Scientist: Our target is a PD-(D/E)XK nuclease domain-containing protein from Caldicellulosiruptor.

Target sequence: MSPGGRGTRTGRVHEKLIKQALLEDCGEDFEEQVVVGNDLFGNKYKADFVLNDEIIISAKWQQTRGTAEQKIVYEIITLVKILKENPKYKKAYIIISGTGYTKKAKDFYLNQKHVEYIKEGNLVEIISFEDFVKRSNLKLL

Starting design, a 90-residue minibinder: LKERAERKLERLERLLDRAETAGMAELGRILAEVLRVIEEFLEVMEEALEAGELTEEDIQAMARWAIGIFKRYTEQDQRYLRMVRRALGQ

The predicted pose of the binder on its target:
């Protein structure tokens, strides 16, 4: 049993804001809650959004400190596996938000330092919520 | 909690109104403040949701309002970048 539900259970606002940005900038070119493949253990993985049938978007909001920042590593590896096994998907974004991520974790992920340690980790980019909205507005996703 | 979130959005609008006529140094400070207030807004919204103070309609209306604010922020951020490039002789 994971206590992570406490730290991740209230991401609904962030998902709604991400959806609203996509509606305004991309119209109907995205889908929600899409099974895009299987995780490392064979369970179905459901992405929060898929843009243009090619870009996977995973939203990870954490208000309270916990193990969520460590779980991002697992998410990166899972998404790399999914992208390699499903070549129609070209890239994935993980959007991290909230005060539950330490400054050191944000510095590590938002500067893409995972690429130094994870083979093909460049297929997954970790961005802040604010950067996501900016990229959406500028059509740079 | 809902009213507090709305006041954060109103403050963001006032900050962006000031940004439209700000010079480079003031614009940079305003944009940093906008990002900080956006984080506060998100926290208040999640608290309001947990407290049962938001309907689905409230969430959608505030999301549309917030995204509109983000678009104004993006425009001013781009204006700021152009000012910096010009100051550096580019």
């Amino acid at each position: 049993m994971s206590p992570g539900g406490r730290g991740t259970r209230t991401g609904r606002v962030h998902e709604k804001l991400i959806k609203q940005a996509l509606l305004e900038d991309c119209g109907e070119d995205f889908e929600e809650q899409v099974v895009v493949g299987n995780d490392l253990f064979g369970n179905k993985y459901k992405a929060d959004f898929v843009l243009n049938d090619e870009i996977i978007i995973s939203a990870k909001w954490q208000q309270t400190r916990g193990t969520a920042e460590q779980k991002i590593v697992y998410e990166i590896i899972t998404l790399v596996k999914i992208l390699k096994e499903n070549p129609k998907y070209k890239k994935a974004y993980i959007i991290i938000s909230g005060t539950g991520y330490t400054k050191k974790a944000k510095d590590f992920y938002l500067n893409q330092k995972h690429v130094e340690y994870i083979k093909e980790g460049n297929l997954v980019e970790i961005i802040s919520f604010e950067d996501f909205v900016k990229r959406s507005n500028l059509k740079l996703l | 909690l809902k009213e507090r979130a709305e006041r954060k959005l109103e403050r963001l609008e006032r900050l962006l109104d000031r940004a439209e006529t700000a010079g480079m140094a003031e614009l940079g400070r305003i944009l940093a403040e906008v990002l900080r207030v956006i984080e506060e807004f998100l926290e208040v919204m999640e608290e309001a949701l947990e407290a049962g103070e938001l309907t689905e309609e409230d969430i959608q209306a505030m999301a549309r309002w917030a995204i509109g604010i983000f678009k104004r922020y993006t425009e001013q951020d781009q204006r700021y970048l152009r000012m910096v490039r010009r100051a550096l002789g580019q």

What is the site like?

Colleague: It is mostly helical. The target's V13, L17, W61, F129 and V133 offer a hydrophobic surface, bordered by positive R12, K16 and K134 and negative E24, D25 and E130. The binder covers it with helices 2 and 3. Every structure and binding effect we discuss is predicted rather than measured.

Scientist: The first trial is L49D, in binder helix 2, where leucine rests against target R12. What happens?

Colleague: It is computed to be strongly favorable and becomes the current lead. Aspartate touches target R12 and V13 and forms a salt bridge with R12, while binder E46 gains hydrogen bonds to the target backbone at R12 and H14. A short polar residue probably suits this charged edge better than leucine.

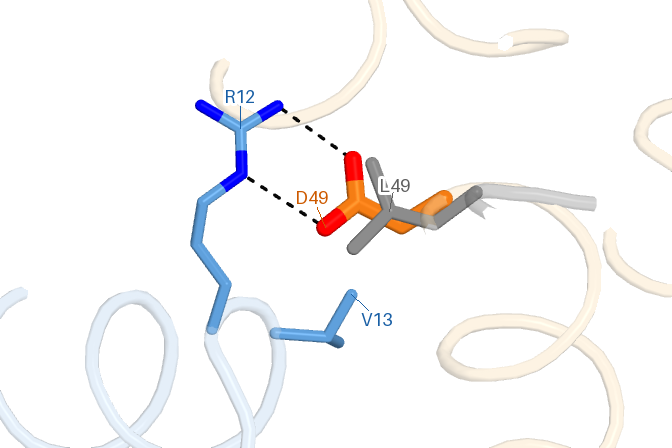
L49D beside target R12 and V13, with the old side chain gray, the new one orange and target residues blue. Only one of the repeated predictions is pictured each time, with dashes for its possible hydrogen bonds; only those that persist from model to model count as bonds in the text.

Scientist: What about E50A next door? That glutamate only grazes target R9 and W61.

Colleague: The computed effect is neutral, so E50 stays. Alanine makes no lasting contact, and there was probably little to lose.

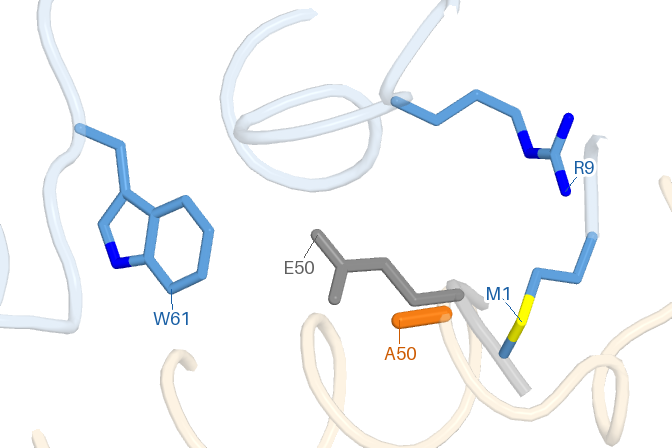
E50A with target M1, R9 and W61.

Scientist: M45A shortens a helix 2 side chain lying against target V13. How does it fare?

Colleague: This mutation is computed to be favorable and joins the current lead. Alanine still reaches V13, while binder L54 and I59 gain contacts with target R12, and binder E43 with target T99. Less bulk may let the helices settle closer.

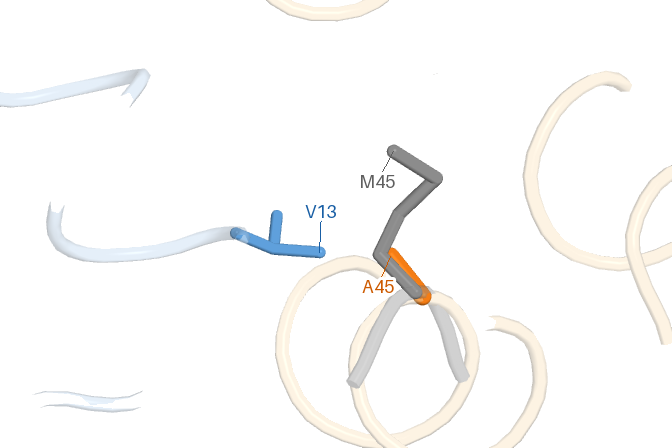
M45A with target V13.

Scientist: In this background, binder E50 forms a salt bridge with target R9. What does E50A do here?

Colleague: Again it is computed to be neutral and is not kept. The bridge disappears, suggesting that it contributes little.

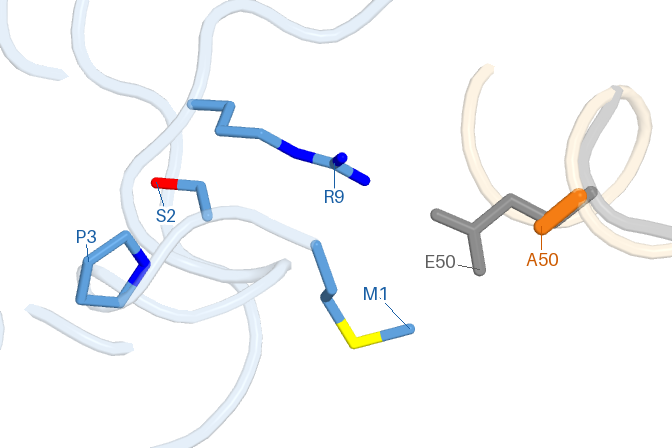
E50A with target M1, S2, P3 and R9.

Scientist: Next come I38V, E39R and F70M together. On helix 2, I38 touches target E130 and E39 sits near that same negative charge. On helix 3, F70 meets target F129 and V133.

Colleague: The combination is computed to be favorable, and all three carry forward. V38 now touches target F129, R39 forms a salt bridge with E130, and M70 lies against E130 and V133. Turning repulsion into attraction is a plausible reason, but this trial cannot apportion credit.

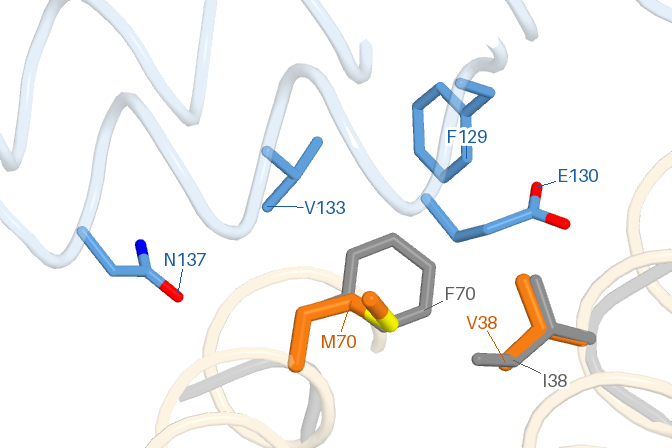
F70M and I38V with target F129, E130, V133 and N137.

Scientist: D49S replaces the aspartate that pairs with target R12 and touches V13. What follows?

Colleague: Predicted binding is about the same, and D49 stays. Serine only brushes those residues, while binder E46 gains a hydrogen bond to target H14. The salt bridge therefore looks dispensable here, and the earlier gain may owe more to exchanging leucine for something small and polar.

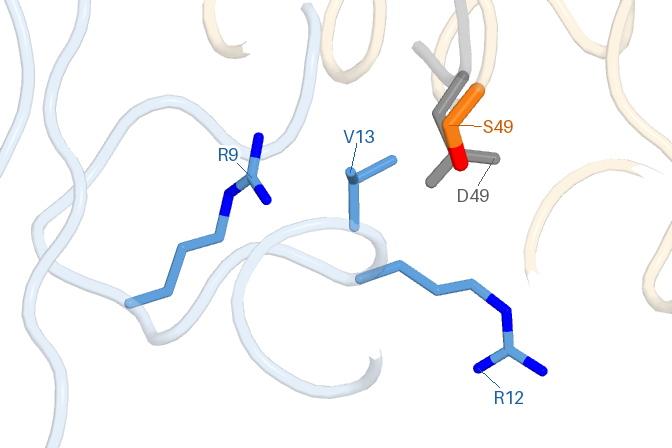
D49S with target R9, R12 and V13.

Scientist: And A45W, at the alanine facing target V13?

Colleague: That is computed to be strongly unfavorable, so alanine remains. Tryptophan reaches target V13 and L17, but binder V38, L42 and E43 lose contact with target F129, H14 and W61, respectively. The large ring probably props helix 2 away, consistent with alanine outperforming methionine.

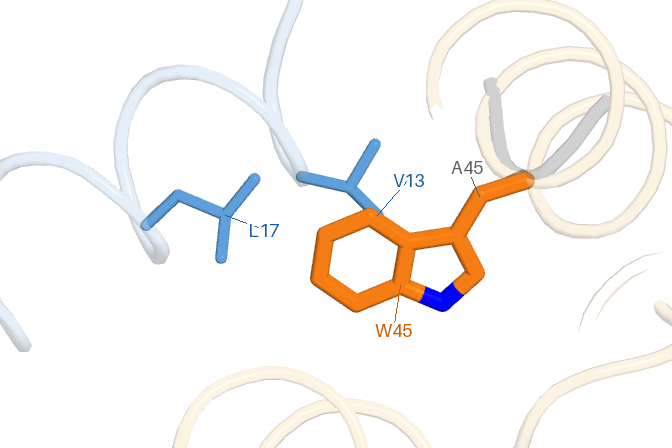
A45W with target V13 and L17.

Scientist: V38I restores isoleucine where valine now touches target F129. Does it matter?

Colleague: The reversal is computed to be neutral, and the current lead keeps valine. Isoleucine has no steady target contact. This suggests that the earlier triple owed its gain to E39R, F70M or both.

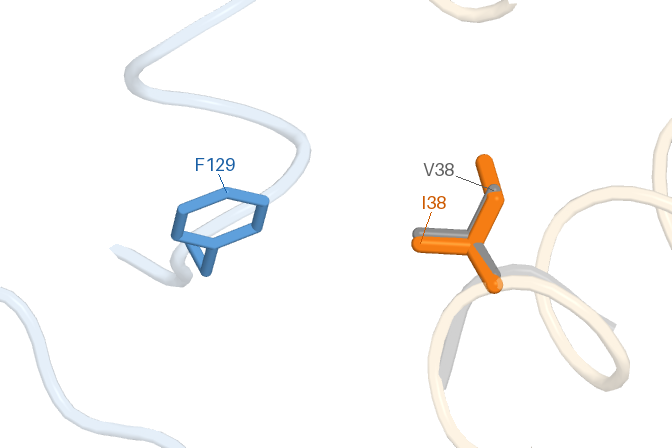
V38I with target F129.

Scientist: Take V38A, F41L and E47R, all in helix 2. V38 rests on target F129, while F41 and E47 just skim target L17 and Q63, respectively.

Colleague: Together they are computed to be unfavorable and are dropped. R47 settles against Q63, but A38 and L41 make no lasting target contact, and binder K71 loses its salt bridge to target E24. Reduced hydrophobic packing may be responsible, though no mutation is isolated.

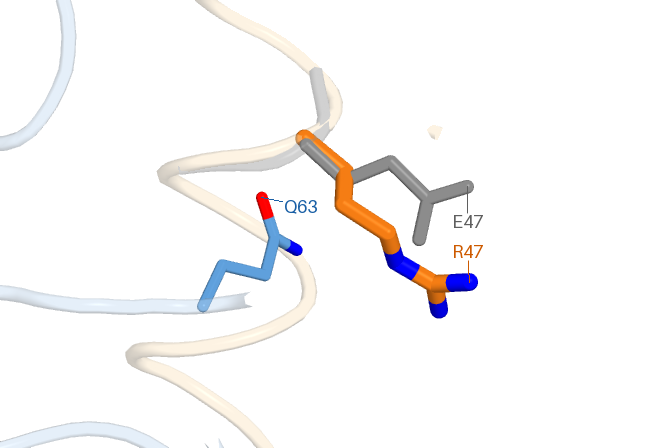
E47R with target Q63.

Scientist: How about A25E, E50A and L81K? A25 in helix 2 and L81 in helix 3 have no steady target partners, and E50 brushes target T10 and Q63.

Colleague: This set is computed to be neutral and is left out. E25 and A50 do not engage the target, while K81 comes near target K134. Those like charges appear tolerated, perhaps because they lie at the rim.

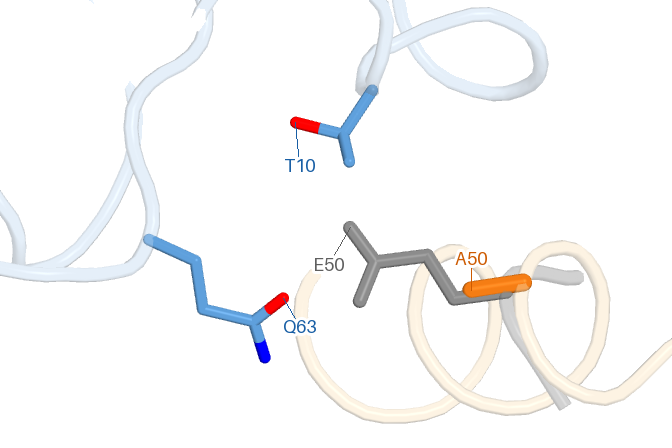
E50A with target T10 and Q63.

Scientist: A66Y changes a helix 3 alanine that touches target L17. What is the prediction?

Colleague: Tyrosine is computed to be unfavorable, so A66 stays. The ring contacts target L17 and F129, but binder V38, L42 and I67 lose their respective contacts with target F129, W61 and L17. It probably crowds an already filled space.

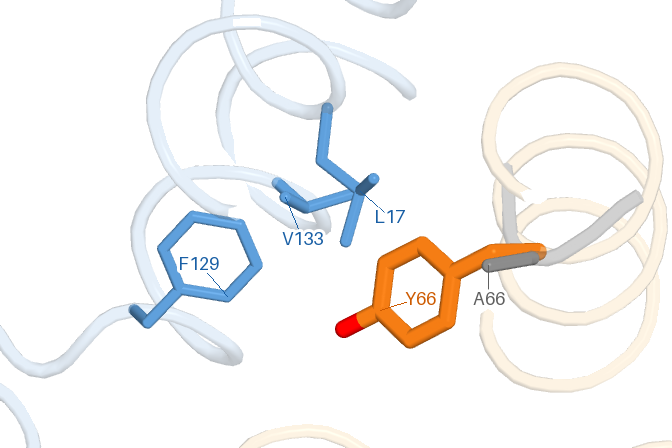
A66Y with target L17, F129 and V133.

Scientist: Now consider L42A, A45L and I59F. L42 in helix 2 meets target H14, W61 and F129, and A45 meets V13. I59 in helix 3 lies against target R12, V13 and K16.

Colleague: The trio is computed to be strongly unfavorable, and none is kept. A42 has no steady contact, L45 still touches V13, and F59 retains V13 and K16 but loses R12. A cavity at binder position 42 or crowding at 45 or 59 could each contribute.

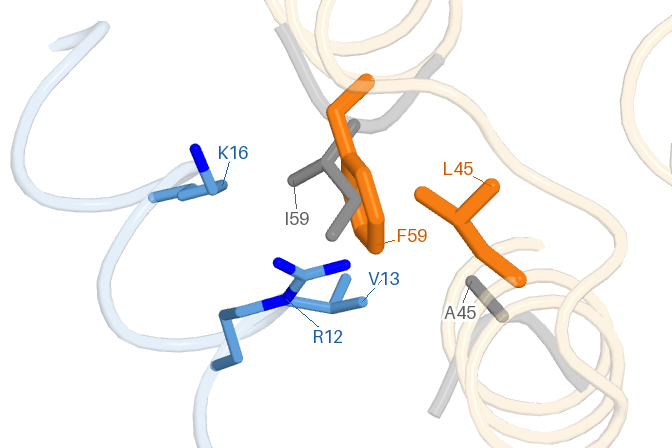
I59F and A45L with target R12, V13 and K16.

Scientist: What of E43V? This helix 2 glutamate touches target W61 and T99, and hydrogen-bonds to Q63 and the T99 backbone.

Colleague: Little changes in predicted binding, so E43 remains. Valine keeps only the W61 contact. The hydrogen bonds may bring little net benefit, since water can satisfy the same groups.

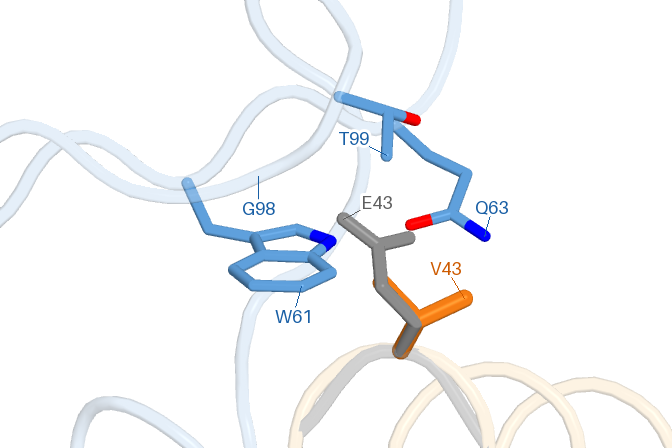
E43V with target W61, Q63, G98 and T99.

Scientist: Suppose E43V comes with L42I and E50A. That also alters the leucine on target H14, W61 and F129, and the glutamate grazing T10 and Q63.

Colleague: The result is computed to be neutral, leaving the current lead in place. I42 touches target L17, W61 and F129, V43 touches W61, and A50 touches R9. Isoleucine seems able to do leucine's hydrophobic job.

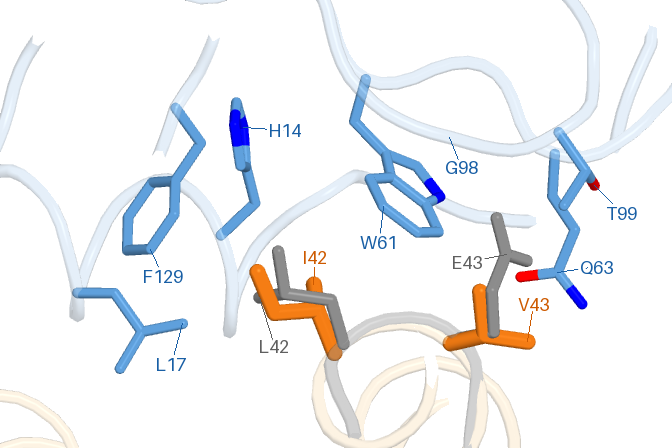
L42I and E43V with target H14, L17, W61, Q63, T99 and F129.

Scientist: And L42M alone, replacing that same leucine against target H14, W61 and F129?

Colleague: Methionine is also computed to be neutral and is not adopted. It keeps W61 and F129 and trades H14 for target L17. Adequate hydrophobic bulk seems to matter more here than exact shape.

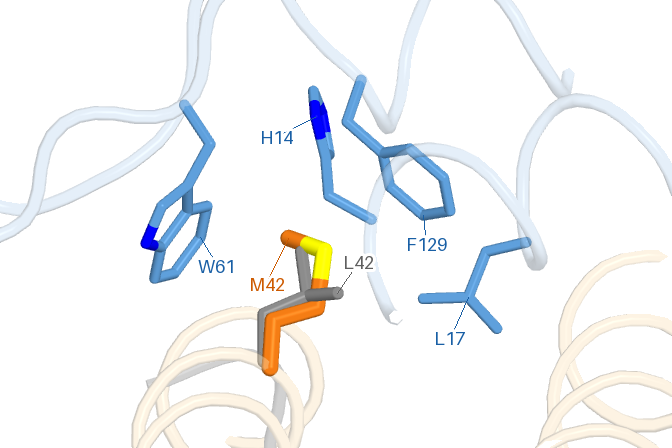
L42M with target H14, L17, W61 and F129.

Scientist: E47Q removes the charge from a residue that only just reaches target Q63. How does that compare?

Colleague: With a neutral computed outcome, E47 stays. Glutamine sits more firmly against Q63 and binder E43 gains hydrogen bonds, but binder L42 loses target H14. These shifts may be minor or may cancel.

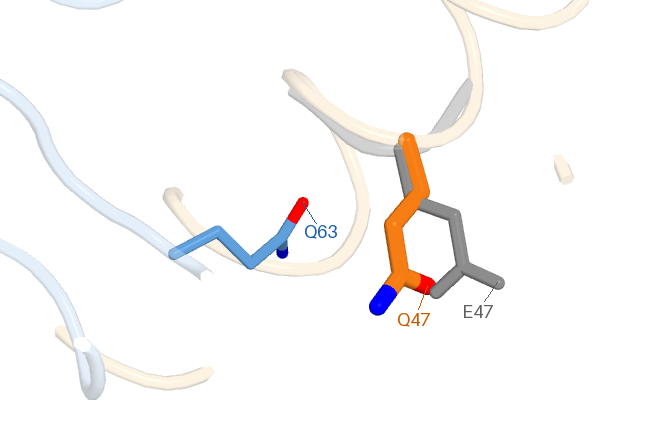
E47Q with target Q63.

Scientist: What does E50N do, at the glutamate lightly touching target T10 and Q63?

Colleague: It is computed to be neutral and is not carried forward. Asparagine merely skims target R9, T10 and Q63. As with alanine, the position seems to matter little.

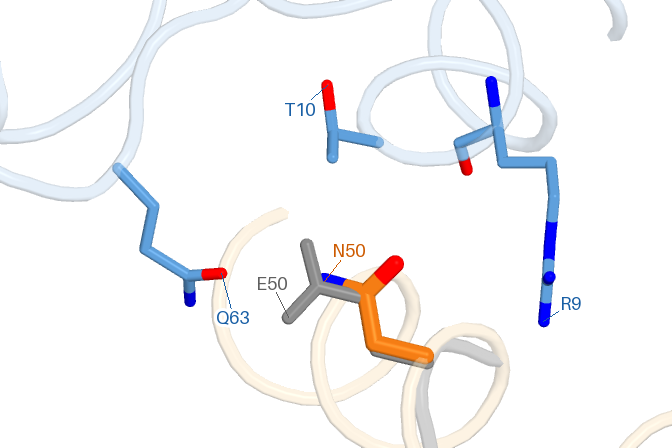
E50N with target R9, T10 and Q63.

Scientist: Which design ranks best overall?

Colleague: The one carrying I38V, E39R, M45A, L49D and F70M. Relative to the start it is computed to be strongly favorable, and its interface is predicted with confidence.

Its sequence: LKERAERKLERLERLLDRAETAGMAELGRILAEVLRVVREFLEVAEEADEAGELTEEDIQAMARWAIGIMKRYTEQDQRYLRMVRRALGQ

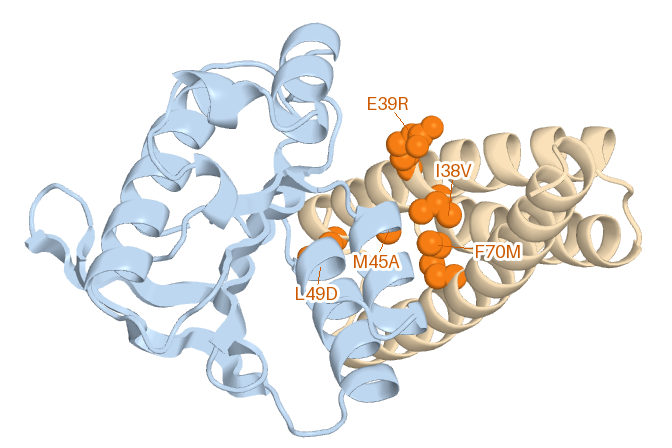
The whole final complex, with the target pale blue, the binder pale orange and side chains that differ from the start as orange spheres.

Scientist: So what does this target want from a binder?

Colleague: The predictions favor a close-fitting hydrophobic center. Binder position 42 accepts leucine, isoleucine or methionine against target W61 and F129, while binder I59 and I67 cover target V13, L17 and V133. Alanine is favored at binder positions 45 and 66, and a small polar residue, aspartate or serine, at 49 beside target R12. Arginine at 39 and methionine at 70 are favored together near target E130.

In the modelled interface, binder E46 also hydrogen-bonds to the target backbone from G11 to H14. Binder E56 pairs with target R12 and K16, binder K71 with target E24 and D25, and binder D77 with target K134, although no trial varies these binder residues or I67. Binder positions 43, 47 and 50 look more tolerant.

The predictions argue against leucine at 49 and large side chains at 45 or 66. Less certainly, because those mutations come in groups, they discourage trimming the hydrophobic residues at 38, 41 and 42 too far, or placing a negative charge beside target E130.